# Nanobody replacements against an archaeal DUF91 domain-containing protein

The target is a DUF91 domain-containing protein from Archaea: MSIISDVLANRLTLLQSINSTLSFEGDTMDTPIGTRALIRVLDNGELIALEFIEPEGMWSESDVLEEYAETVEEGINTTIIVSENEKDKIREEFGQDSIIKIISYDEIGSSLQYIS

The starting nanobody, numbered sequentially along the chain: QVQLQESGGGLVQAGGSLRLSCAASGHTYRIKSMGWFRQAPGKEREFVGAIRWITGKTSYADSVKDRFTISRDNAKNTVYLEMNNLKPEDTAVYYCAAETPAKYKDFLEEYYGYWGQGTQVTVSS

Predicted complex (target, then binder):
Amino acid sequence: MSIISDVLANRLTLLQSINSTLSFEGDTMDTPIGTRALIRVLDNGELIALEFIEPEGMWSESDVLEEYAETVEEGINTTIIVSENEKDKIREEFGQDSIIKIISYDEIGSSLQYIS
Amino acid sequence: QVQLQESGGGLVQAGGSLRLSCAASGHTYRIKSMGWFRQAPGKEREFVGAIRWITGKTSYADSVKDRFTISRDNAKNTVYLEMNNLKPEDTAVYYCAAETPAKYKDFLEEYYGYWGQGTQVTVSS
């Protein structure tokens, strides 16, 4: 099975295990260059965060970059989860002052910015 | 290019419920929102409701607010229109539509570039 599916499942399990007041909805989307995954984080029905799990190369697609910009513009906490190989490139593109959190597949156990 | 197929239309008594489905195929990863529109005989096509794909936020026409609910199925690239407490004036051909260009604040018909064939909903008194 794809690494994206494994990352999604593991991230969902972690988030659900450490927070009982938020709801977490996983979603997948097949594309020509791989499966994307998404976690919607809901507080009493209101979307407060999005976590995008991206196959290699997906983050640089124009439609995908636009999605990230839209979620930030709407005030939604945004995390992008990519392969370790891509972390430096995407951080350079967004800049060190970006409010978008960038983590790798291996770091999904440590980034909990919207959970106390 | 996105292909849309509606299903679930039919005849229902006033006060009844019906669920429409819209299955999307093709370049579905490009969809920004999915909308439902309807057209009664002799009338202009009107907005019913829409859902933003990534955020899941919904918007509804005032005439159907609190009676209709839009939801999506994560695994099937499918959007649903759940219609409750149906009235004869809800009788129409219902169209599913997809927006791929990013003009996100309004659900105007002109922003929807892909359309299904329509499914008939008839509400008898």
């Amino acid at each position: 099975m794809s690494i994206i599916s494994d990352v999604l499942a593991n991230r969902l399990t972690l988030l659900q295990s450490i927070n009982s007041t938020l709801s977490f909805e996983g979603d997948t989307m097949d594309t020509p260059i791989g499966t994307r995954a998404l976690i919607r984080v809901l507080d009493n029905g209101e979307l407060i965060a999005l976590e995008f799990i991206e196959p290699e190369g997906m983050w640089s697609e124009s439609d995908v970059l636009e999605e990230y910009a839209e979620t930030v513009e709407e005030g939604i906490n945004t995390t992008i989860i990519v392969s370790e190989n891509e972390k430096d490139k995407i951080r350079e593109e967004f800049g060190q002052d970006s409010i978008i959190k960038i983590i790798s597949y291996d770091e999904i156990g440590s980034s909990l910015q919207y959970i106390s | 290019q996105v292909q849309l197929q509606e299903s679930g239309g039919g005849l229902v008594q006033a006060g009844g419920s019906l669920r429409l489905s819209c299955a999307a195929s093709g370049h579905t990863y490009r969809i920004k929102s999915m909308g439902w529109f309807r057209q009664a005989p002799g009338k202009e096509r009107e907005f019913v409701g829409a859902i933003r794909w990534i955020t899941g936020k919904t918007s509804y026409a005032d005439s159907v607010k609190d009676r209709f609910t839009i939801s999506r199925d994560n695994a099937k690239n499918t959007v649903y229109l759940e219609m409750n407490n149906l009235k004869p004036e809800d009788t129409a051909v219902y169209y599913c539509a997809a927006e791929t260009p990013a003009k996100y604040k309004d659900f105007l018909e002109e922003y929807y570039g892909y359309w299904g064939q329509g499914t008939q909903v008839t509400v008898s008194s």

All structures here are models, and the binding outcomes are predicted from them rather than measured.

## Across the three binding loops

What do T55→N in the binder's CDR2 and A102→G in CDR3 do?

Result: The candidate is predicted to bind worse than the starting design, which remains the template for further replacements. T55 rested against target L47, and A102 grazed target E66 and E70. The candidate cannot be placed reliably, so its contacts are unknown.

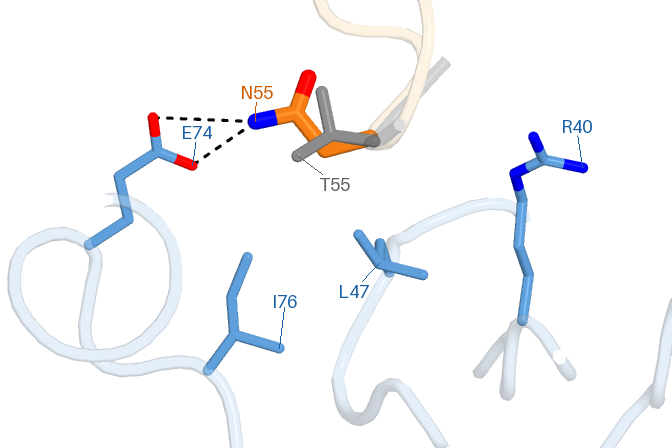
T55→N near target R40, L47, E74 and I76, with the old side chain gray, the new one orange and target residues blue. Throughout, dashed lines are the polar contacts of just the one model drawn; the discussion ignores those that don't recur across predictions.

What about R30→L in CDR1 with G113→D in CDR3?

Result: Computed binding stays about level, and the template stands. Leucine gives up R30's salt bridge to target D63, binder K57 loses its bridge to target E74, and position 113 makes no lasting contact. Both bridges seem dispensable.

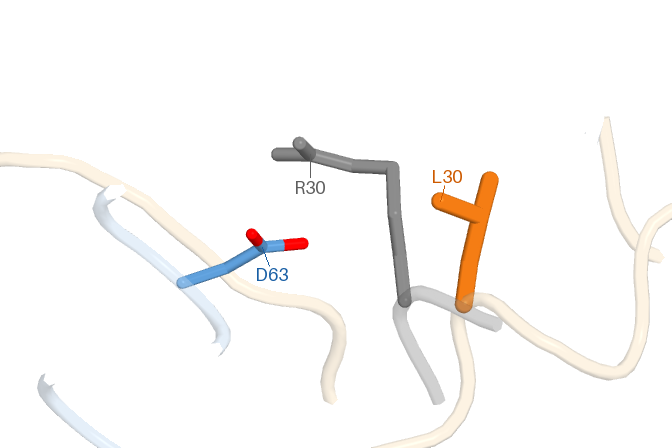
R30→L near target D63.

How does I54→H in CDR2 fare with Y104→R in CDR3?

Result: This pair is predicted to be harmful and is dropped. I54 lay against target M29, F52 and E67, and Y104 against target E70. Polar histidine may suit that partly hydrophobic patch poorly, but no dependable pose shows which replacement matters.

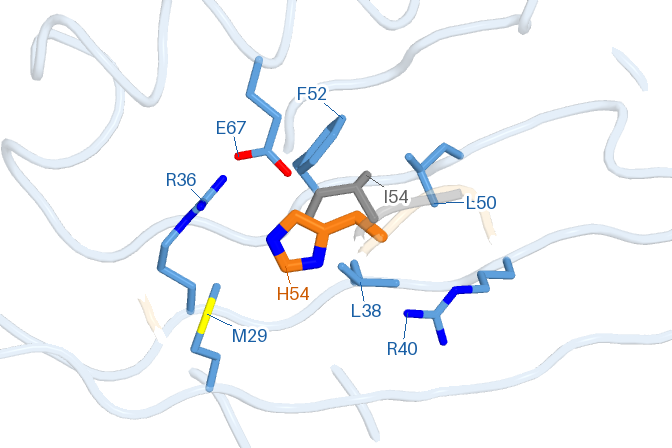
I54→H among target M29, R36, L38, R40, L50, F52 and E67.

What follows from Y29→S in CDR1 and Y104→P?

Result: The candidate scores below the template. Both aromatic rings go, Y29's from target T31 and P32 and Y104's from target E70. Lost packing is plausible, though the new pose is too uncertain to tell.

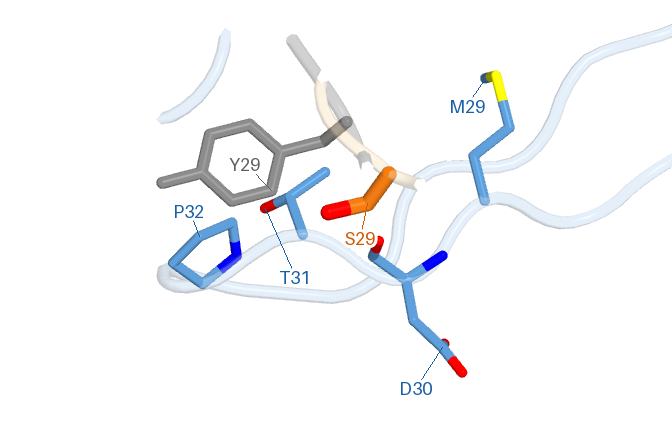
Y29→S beside target M29, D30, T31 and P32.

Does R30→T with K57→R in CDR2 make a difference?

Result: The pair is predicted to be harmless but is not adopted. Threonine loses the bridge to target D63, while R57 preserves the positive charge that pairs with target E74 and also touches target I76.

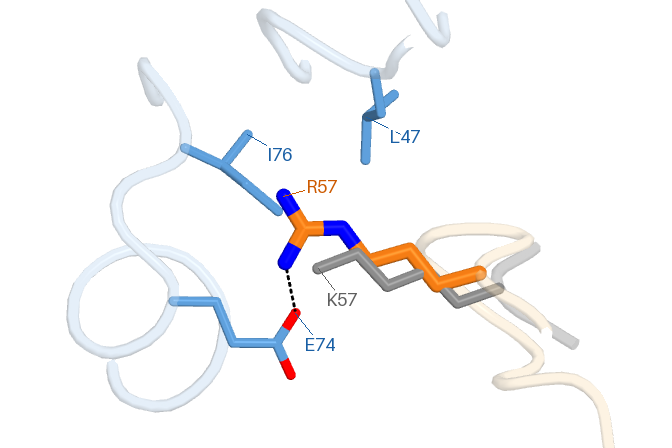
K57→R near target L47, E74 and I76.

And Y29→M together with A102→L?

Result: Computed binding goes down, so neither is kept. A flexible chain replaces the ring on target T31 and P32, and a larger group replaces the alanine near target E66 and E70. With no trustworthy pose, the cause stays open.

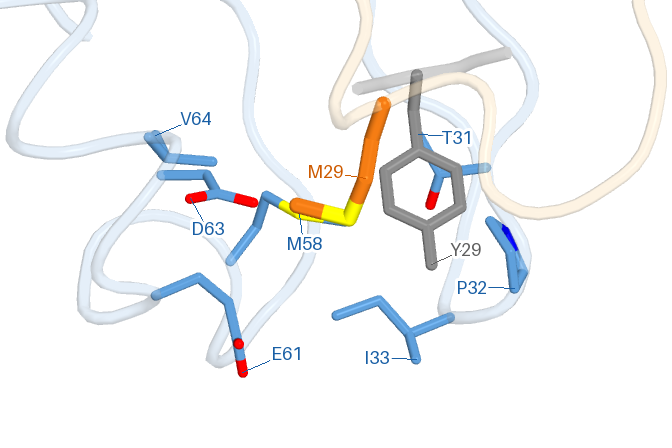
Y29→M near target T31, P32, I33, M58, E61, D63 and V64.

## CDR3 and CDR2

What does P101→S in CDR3 do alone?

Result: It is predicted to bind better and becomes the template. Neither residue holds a contact with the target. Elsewhere, binder K32 gains packing against target E67 and K57 loses its salt bridge. Removing proline may relax the loop, but the contacts do not explain the gain.

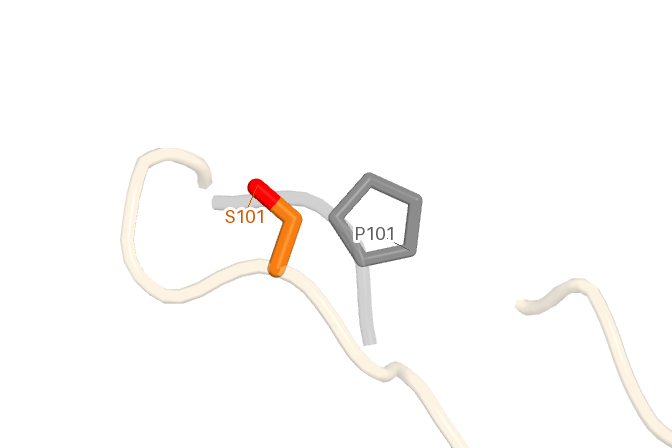
P101→S, with no target residue close enough to draw.

What about reversing a CDR3 charge with E99→R?

Result: The candidate scores about even with the template and is left aside. Neither side chain engages the target steadily. Binder R52 gains a salt bridge to target E70 while binder K103 loses one to target E66, perhaps an even trade.

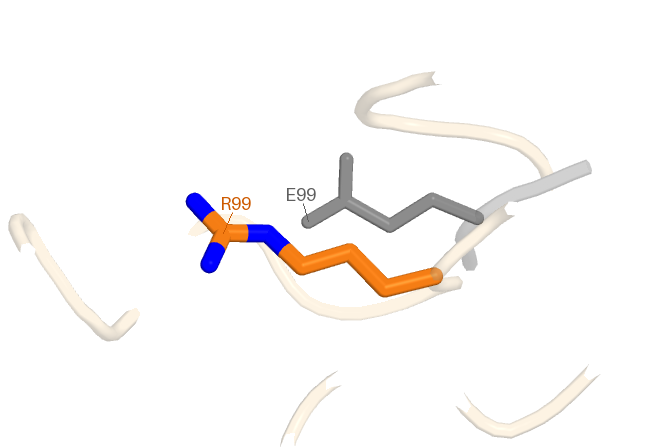
E99→R, with no target residue within drawing range.

How do I54→V and CDR3's K105→D fare?

Result: They are inferior by the score and are discarded. The shorter valine keeps the backbone hydrogen bond to target R40 but no longer reaches target L50. Aspartate loses K105's packing on target E70 and salt bridge to target E73, as expected for an acid facing acids. Either loss could be responsible.

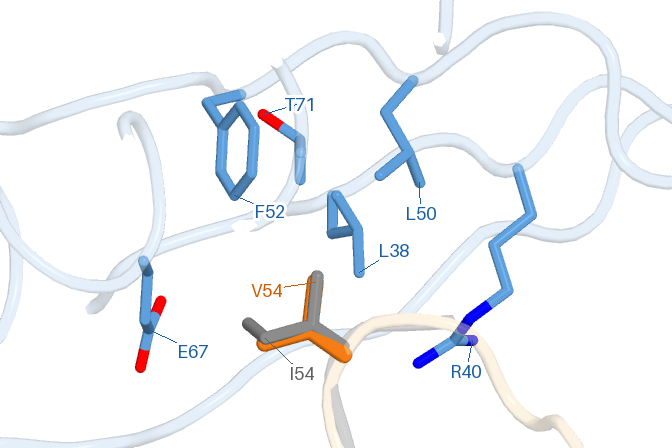
I54→V among target L38, R40, L50, F52, E67 and T71.

What happens with G56→L in CDR2 and A102→L?

Result: Computed binding goes up, and both join the template. L56 leans on target R40, where glycine had no steady contact. A102 touched only target E66, whereas L102 packs against E66 and E70 and forms a backbone hydrogen bond to E66. Binder R52 and K57 also gain salt bridges, while K103 loses one. Added packing probably helps, though neither leucine can be credited alone.

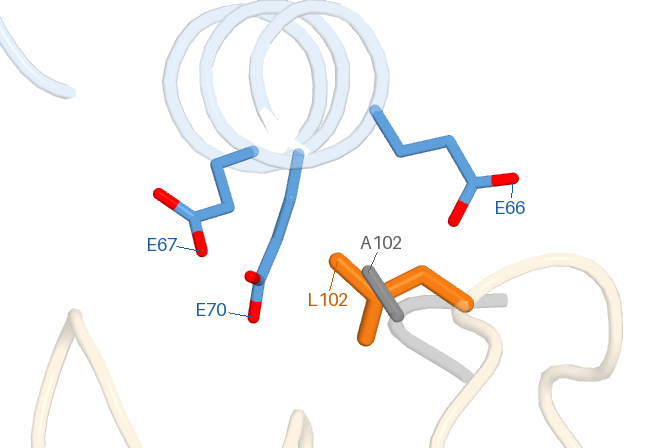
A102→L against target E66, E67 and E70.

## CDR1 and the neighboring loops

What does Y29→A do on its own?

Result: It is predicted to bind far worse, so tyrosine stays. Alanine touches target M29 and T31 but loses P32, and binder L102 stops packing against target E66. A methyl group apparently cannot replace a broad ring lying against proline.

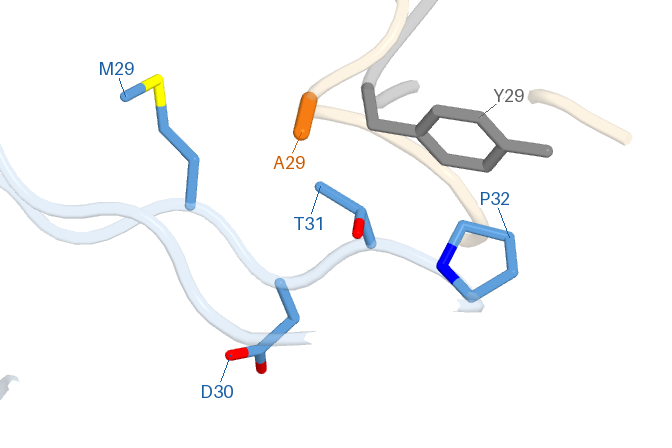
Y29→A beside target M29, D30, T31 and P32.

What comes of L56→K with Y111→H in CDR3?

Result: The candidate is superior by the score and becomes the template. Lysine still packs against target R40, despite their like charges, and adds a salt bridge to target E25. Binder framework residue N74 gains hydrogen bonds to both. Position 111 has no stable contact before or after, making lysine the likelier, though unproven, contributor.

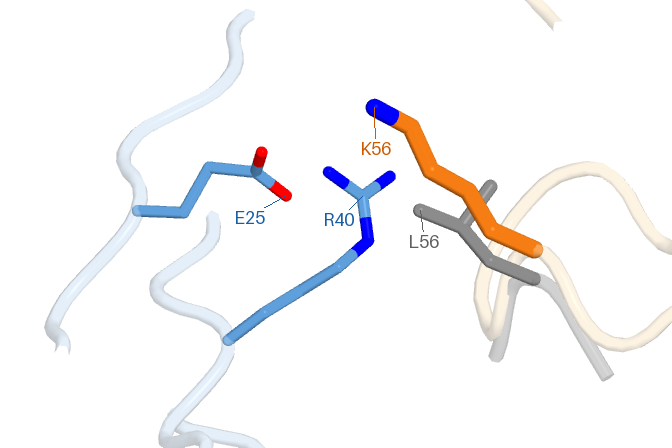
L56→K near target E25 and R40.

What if CDR1 takes two acids, Y29→E and K32→E?

Result: Computed binding goes down sharply, and the template is unchanged. E29 still touches target T31 and P32. K32 formed a salt bridge with target E67, whereas E32 sets a negative charge beside it. Repulsion and the missing ring may both contribute.

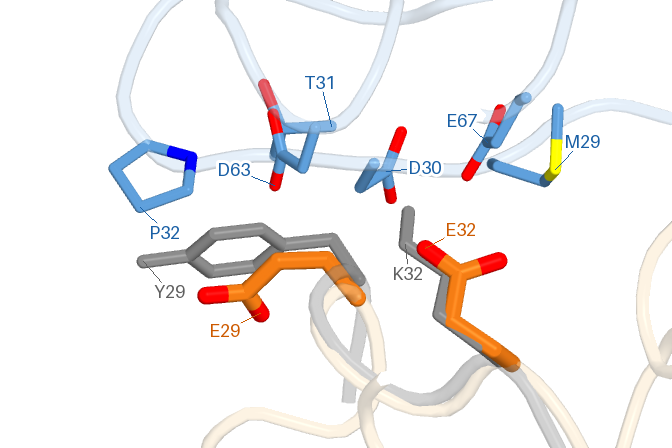
Y29→E and K32→E near target M29, D30, T31, P32, D63 and E67.

How does I54→Y combine with L102→N?

Result: The candidate scores far below the template and is not kept. Tyrosine gains a hydrogen bond to target R36 but loses isoleucine's packing on target L50 and F52. Asparagine retains only target E70, giving up E66 and E67. Both swaps add polarity where nonpolar packing seems preferred, and their effects cannot be separated.

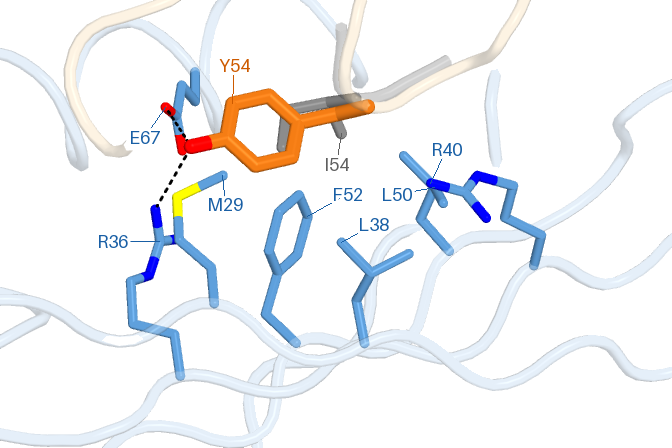
I54→Y among target M29, R36, L38, R40, L50, F52 and E67.

What about Y29→R alone?

Result: It is predicted to be very harmful, and tyrosine is retained. Arginine leaves target T31 and P32 for D30, while binder N74 and A75 lose hydrogen bonds to target R40 and D27. Length and positive charge appear to be no substitute for the ring.

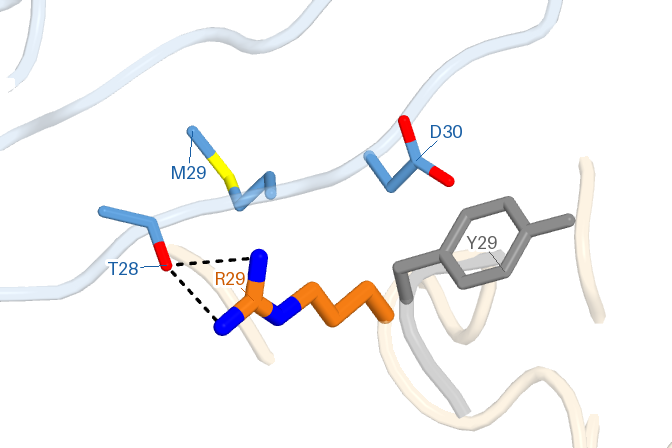
Y29→R near target T28, M29 and D30, with the old binder laid onto the new pose.

How does Y29→L fare with R30→E?

Result: This candidate is predicted to bind worse and is set aside. Leucine keeps target T31 and reaches I33, E61, D63 and V64, but loses P32. E30 only brushes target D63, an acid beside an acid, where R30 had no steady contact in this template. Touching more residues does not seem to compensate.

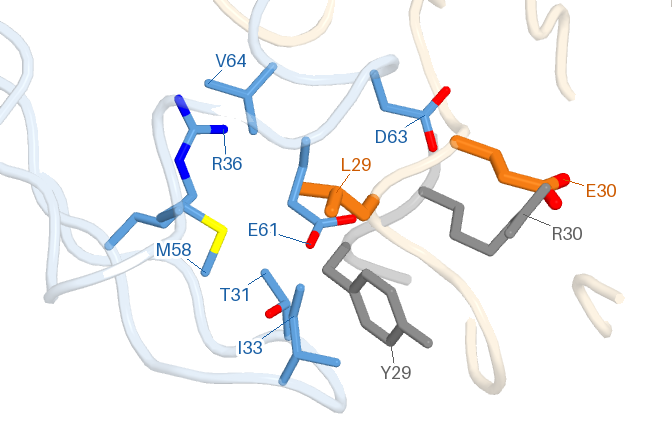
Y29→L and R30→E near target T31, I33, R36, M58, E61, D63 and V64.

## The interface as a whole

The best design carries G56→K (by way of leucine), P101→S, A102→L and Y111→H: QVQLQESGGGLVQAGGSLRLSCAASGHTYRIKSMGWFRQAPGKEREFVGAIRWITKKTSYADSVKDRFTISRDNAKNTVYLEMNNLKPEDTAVYYCAAETSLKYKDFLEEHYGYWGQGTQVTVSS

It is predicted to bind far better than the starting nanobody, with moderate confidence in the modeled interface.

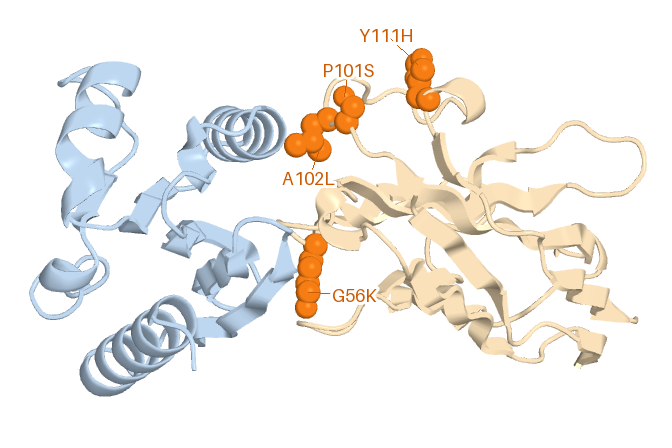
The whole final complex, with the target pale blue, the binder pale orange and side chains that differ from the start as orange spheres.

The predictions favor a binder that combines fitted packing with well-placed positive charges. For packing, they favor tyrosine at 29 against target T31 and P32, isoleucine at 54 against target M29, L38, L50 and F52, and leucine at 102 along target E66, E67 and E70. For charge, binder K32, R52, K57 and K105 meet the target's helical glutamates E67, E70, E73 and E74, while K56 reaches target E25 on a strand. Backbone hydrogen bonds from binder W53 and I54 to target R40 complete the core.

Binder position 30 tolerates neutral replacements, and serine is favored over proline at 101. The predictions argue most clearly against replacing Y29. On the weaker evidence of paired replacements, they also disfavor shrinking I54, putting polar side chains at 54 or 102, and placing acids at 32 or 105, opposite the target's glutamates.